User: A tyrosine near the C-terminus marks this site on a Staphylococcus ribosomal protein eL8/eL30/eS12/Gadd45 domain-containing protein.

Target: MTKEKIFNFLGLAMRARKVKAGESVLLTEIKKQNVKLVILASDASENSIKNIQNKCETYHVPFRIFGTRAELGQSLGKAKRVNVGVTDSGFAKKLKAMIDEYCKE

Starting nanobody: EVQLVESGGGLVQAGGSLRLSCAASGSISDVQYMGWYRQAPGKQRVVVASITSKKEIYYSNSVKGRFTISRDNAKNTVYLQMNSLKPEDTAVYYCWLLLFSQKSYWGQGTQVTVSS

This is the structural model for those sequences.
């Protein structure tokens, strides 16, 4: 499993409109149970980590650290993104499996 | 449960070096991410350096080239080698780690003071 494959698949999810980005939007969507996986940048601030992680725990949403702000932004065709929420269960399940496979190599 | 113990802080002259350690109780092999953060007086806690389970490393621009993060899985320990220290590096340094279980832990912090 490569980082490129994971970012390409995240880009597919974005083009399919199955991705939300931005902390404010993401916290709201987590609370609504619309988010099935959260990906947080490895260079995220302590406040961002705390806020996202607390919501993920409360609302039982899987959470992973993967990529930098620049890498996540680039994969979405956007400026830097601290956090990304995947809103489709199929994309989320596949992305989580891909990230976990990559990380355990 | 994982407990984190930071050590290696202290008072040092500008231009000097310190090595911080963050020792984890339990298996560090379940760690998804480990990072060093610092909080200067009156500032927010910010990331300094991080390392993933894949040994991918991030450095903030303010420390790049001066600090080195490393990981010793046999000792369940992450290190931060800090060279060419400056007064603006003065802060409490915290270790944070995230497990694949989504549990995370902060250390209690270690003070680093760099005198001019």

How should I read the results?

Reply: Every structure and effect on binding is computed, not measured. Numbering is sequential along each chain, rather than by antibody convention.

User: Do K54R and E56D in CDR2 hurt binding?

Reply: No, they are predicted to help, and both carry forward. R54 keeps lysine's contact with target Y102 and salt bridge to E105, adding a hydrogen bond to Y102's backbone. The shorter D56 still bonds to Y102 but loses target K3. The extra bond may explain the gain, though neither mutation is tested alone.

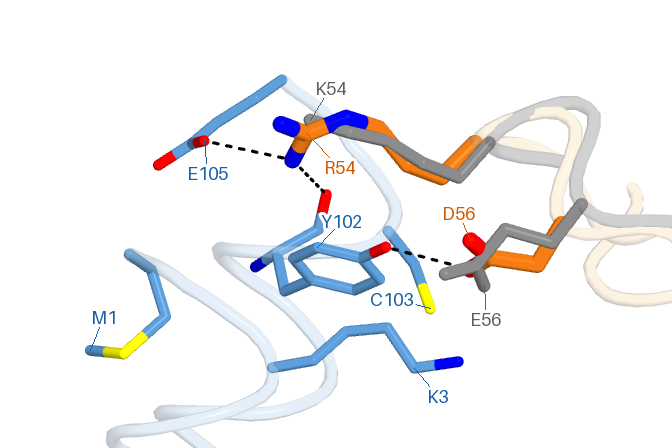
K54R and E56D near target K3, Y102 and E105, with old side chains gray, new ones orange and target residues blue. The close-ups each come from a single predicted structure, whose polar contacts are dashed; some don't hold up in repeat predictions, and the text doesn't count them.

User: Where does the L98I variant stand against the best design so far?

Reply: Level in predicted binding, so leucine stays. Both side chains rest on target F63 and I65 from CDR3, suggesting that this hydrophobic patch accepts either shape.

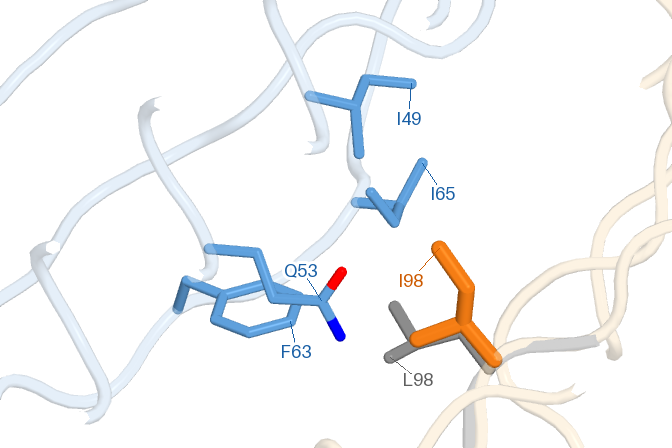
L98I beside target F63 and I65.

User: Does the nanobody bind better with Y33D?

Reply: No, it is predicted to bind far worse. Y33 in CDR1 lies against target S42 and I65 and hydrogen-bonds to S42's backbone. The variant has no reliable pose, but a small, charged aspartate probably cannot replace the ring's packing.

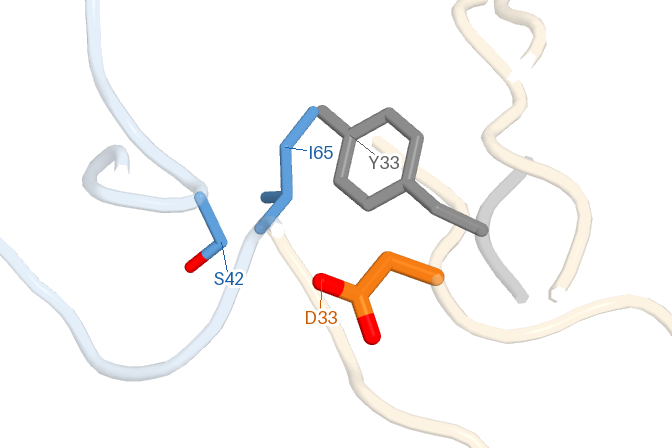
Y33D beside target S42 and I65.

User: Do L98P and S104R in CDR3 hurt binding?

Reply: Yes, predicted binding falls sharply. L98 covers target F63 and I65, while S104 hydrogen-bonds to target Q53. The new contacts are uncertain: proline may distort the backbone, or arginine may be too bulky.

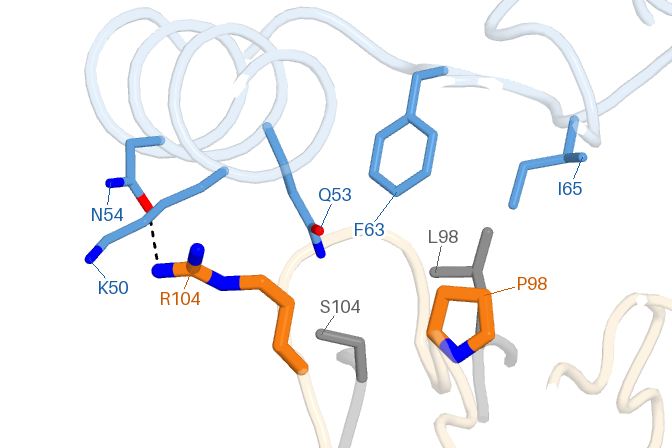
L98P and S104R near target Q53, F63 and I65.

User: Where does Y58L with F100Y stand?

Reply: Far behind the best design so far, by prediction. Y58 in CDR2 touches target D43, and F100 in CDR3 meets target R64, C103 and K104. Without a dependable pose, losing one ring and adding a hydroxyl to the other are both possible causes.

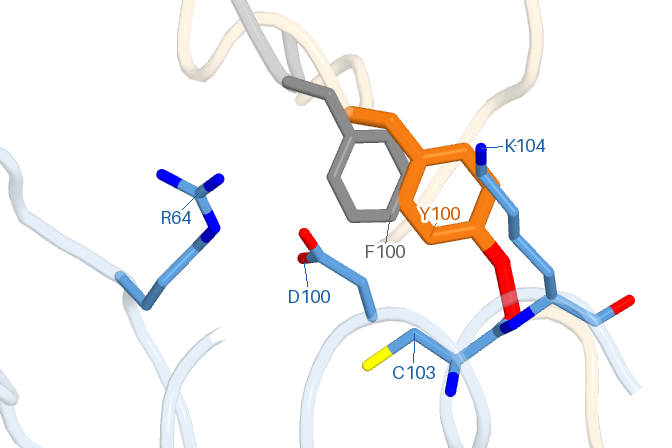
F100Y among target R64, D100, C103 and K104.

User: Is binding better with D30N and Y33V in CDR1?

Reply: No, it is modelled as far worse, with no trustworthy pose. D30 has no steady target contact to lose. Valine removes the ring lying against target S42 and I65, which seems the likelier cause.

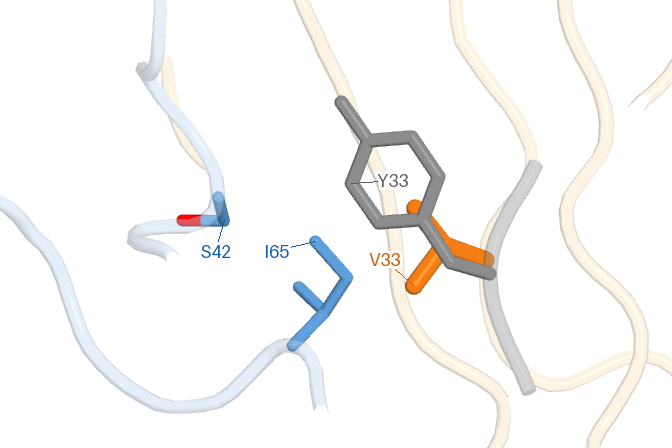
Y33V near target S42 and I65.

User: Do D30G and Y58D hurt binding?

Reply: Yes, the predicted loss is large, and the complex cannot be placed reliably. Replacing Y58 with aspartate could put like charges together at target D43. Glycine might also loosen CDR1, although D30 lacks a regular partner.

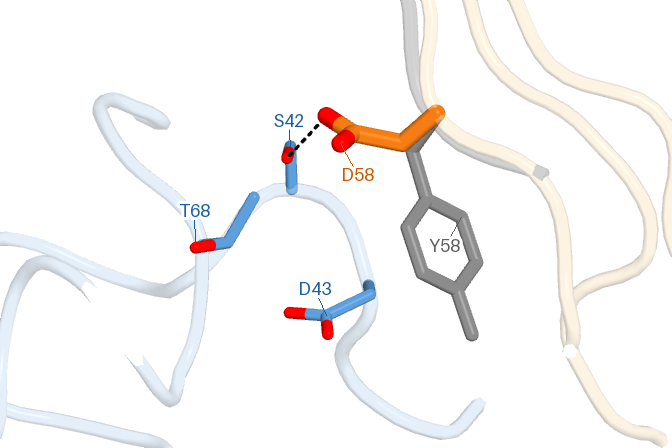
Y58D near target S42, D43 and T68.

User: How does S104N compare with the best design so far?

Reply: It falls far behind in predicted binding. Serine hydrogen-bonds to target Q53, while asparagine's placement is uncertain. Asparagine can form hydrogen bonds too, so the contacts do not explain such a large drop.

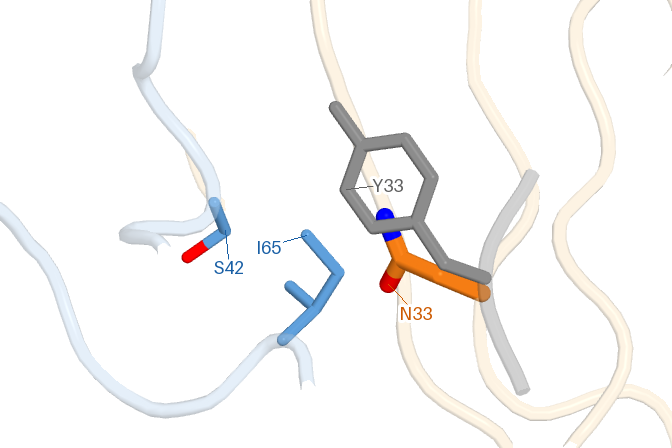
S104N near target I49, Q53 and I65.

User: Does the nanobody bind better with D30Y and Y33N?

Reply: No, computed binding is far worse, and no clear pose emerges. Position 30 has no consistent contact beforehand, whereas Y33 meets target S42 and I65. A new ring nearby apparently cannot stand in for that one.

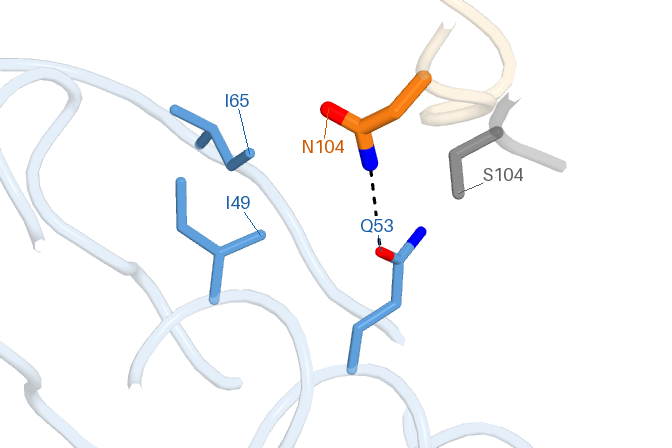
Y33N beside target S42 and I65.

User: Do Q32T and Y58N hurt binding?

Reply: Yes, severely, according to the prediction. Q32 in CDR1 leans on target R64 and hydrogen-bonds to I65's backbone, while Y58 meets target D43. The shorter replacements may not reach, but their positions are unresolved.

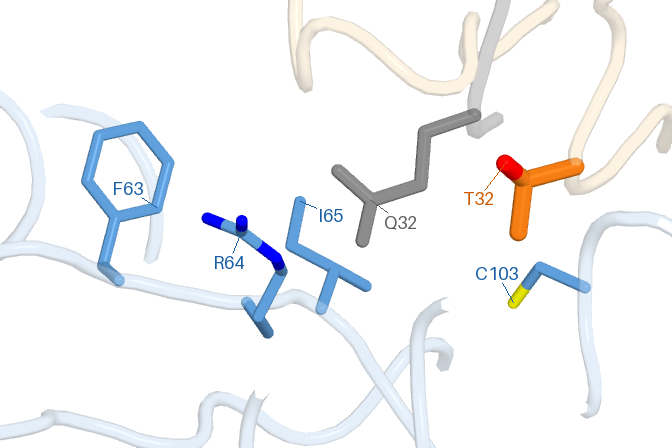
Q32T near target R64 and I65.

User: Where does Q32W with D56I stand?

Reply: Far behind in predicted binding, without a credible pose. Tryptophan may fit poorly where glutamine meets target R64 and I65, and isoleucine cannot reproduce aspartate's hydrogen bond to target Y102. Either could be responsible.

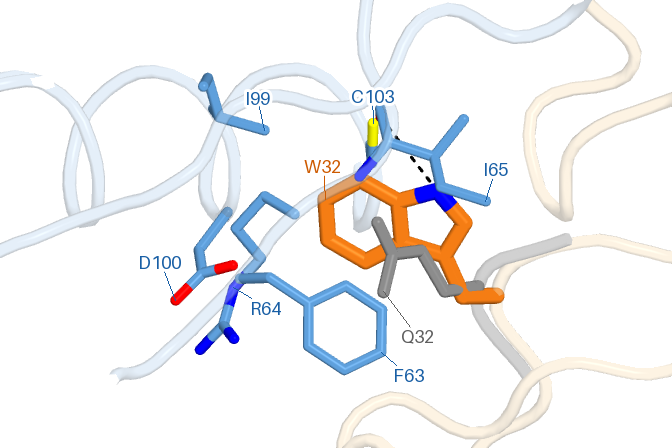
Q32W near target R64, I65 and C103.

User: Is binding better with L98Q and F100H?

Reply: No, it is expected to be far worse. L98 sits on target F63 and I65, and F100 on target R64, C103 and K104. The new arrangement is uncertain, but more polar side chains plausibly suit this packing less well.

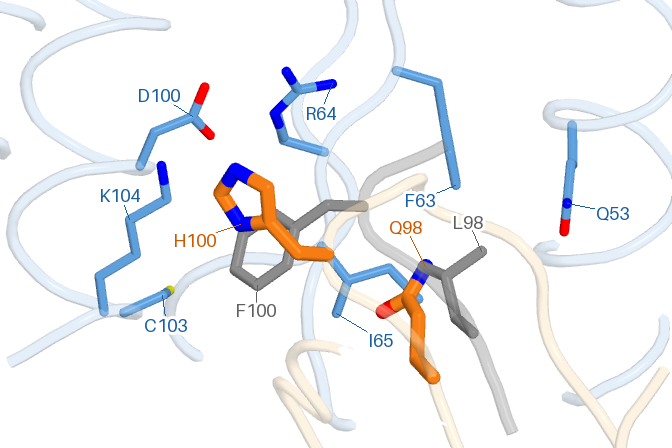
L98Q and F100H near target F63, R64, I65 and C103.

User: Does S53T in CDR2 hurt binding?

Reply: No, predicted binding improves, and the mutation joins K54R and E56D. Serine hydrogen-bonds to the backbone of target C103, whereas threonine only grazes that residue. The contacts do not account for the gain.

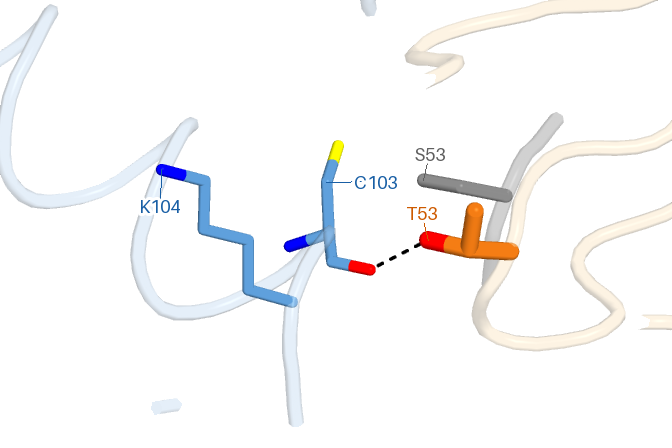
S53T beside target C103 and K104.

User: Where does R54Q with F100L stand?

Reply: Behind the best design so far in predicted binding, so neither is kept. Q54 retains the bond to target Y102's backbone but stops packing against Y102 and E105. L100 still touches target C103 and K104 but loses R64 and D100. The nanobody shifts and gains hydrogen bonds elsewhere, apparently without making up for the smaller side chains.

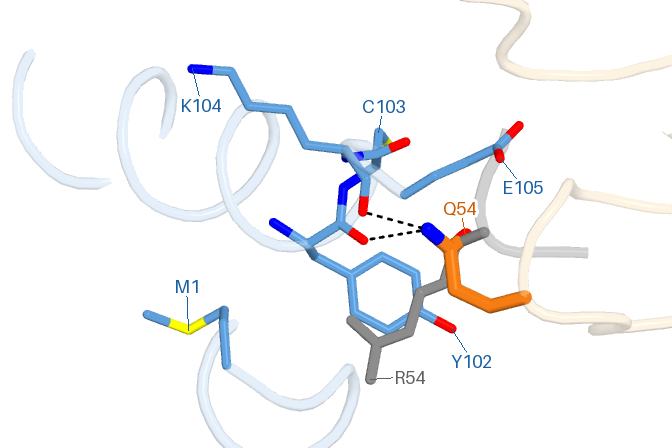
R54Q near target Y102 and E105.

User: Does the nanobody bind better with Y33F and L98S?

Reply: No, the prediction is far worse. F33 keeps the packing against target S42 and I65 but loses the hydrogen bond to S42. S98 scarcely reaches target F63 and I65, and binder Q102 loses its bond to target V61. Uncovering the hydrophobic patch is a plausible cause, though the missing hydroxyl may contribute.

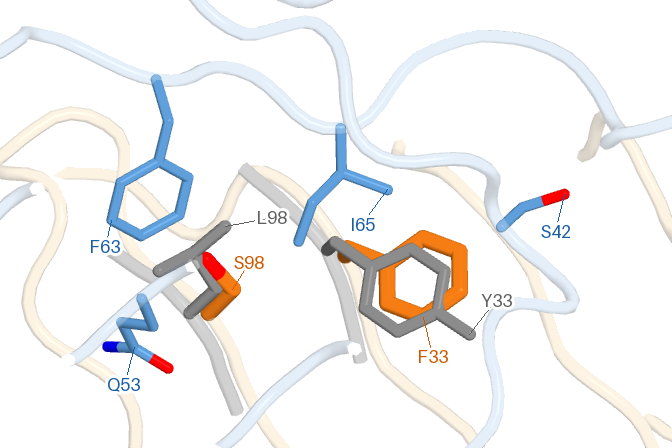
Y33F and L98S near target S42, F63 and I65.

User: Do Q32Y and S50K hurt binding?

Reply: No, they help in the prediction, and both are kept. Y32 preserves the contact with target R64 and the bond to I65's backbone, and also reaches C103. In CDR2, serine only brushes target S42, while the longer K50 rests on it and bonds to its backbone. Binder Y33 leaves S42 and bonds to I65's backbone instead. Greater reach may be the benefit, but neither mutation can take sole credit.

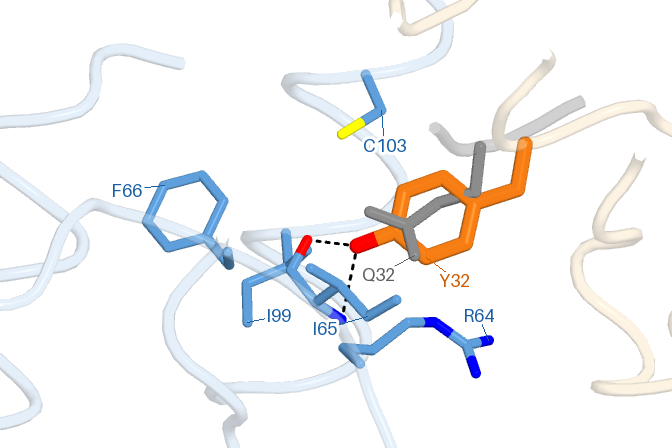
Q32Y near target R64, I65 and C103.

User: Which design is best overall?

Reply: The one carrying Q32Y, S50K, S53T, K54R and E56D. It has a confidently modelled interface and is predicted to bind far better than the starting nanobody.

Its sequence: EVQLVESGGGLVQAGGSLRLSCAASGSISDVYYMGWYRQAPGKQRVVVAKITTRKDIYYSNSVKGRFTISRDNAKNTVYLQMNSLKPEDTAVYYCWLLLFSQKSYWGQGTQVTVSS

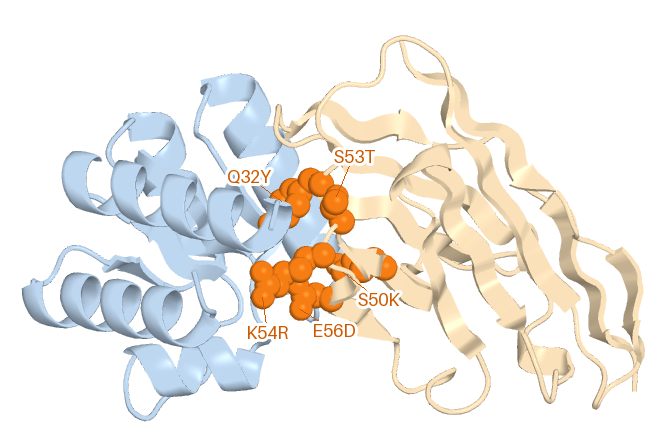
The final complex, with the target pale blue, the binder pale orange and side chains that differ from the start as orange spheres.

User: What does this target want from a binder?

Reply: The predictions favor covering the target strand from F63 to I65 with tyrosines at binder positions 32 and 33 and leucine or isoleucine at 98. Binder W96 adds packing, and Q102 bonds to the backbone of target V61 and F63, though neither is varied.

Around the target's C-terminal helix, they favor phenylalanine at binder position 100, threonine at 53, and arginine at 54 paired with aspartate at 56 to engage target Y102 and E105. Binder D30 also forms a salt bridge with target K104 in the final design. At the target loop holding S42 and D43, the favored combination is binder K50 and Y58.

They disfavor small replacements for binder Y33, and asparagine in place of binder S104. Proline or polar residues at 98, arginine at 104, and replacements for Y58 or F100 also look best avoided, although that evidence comes only from paired mutations.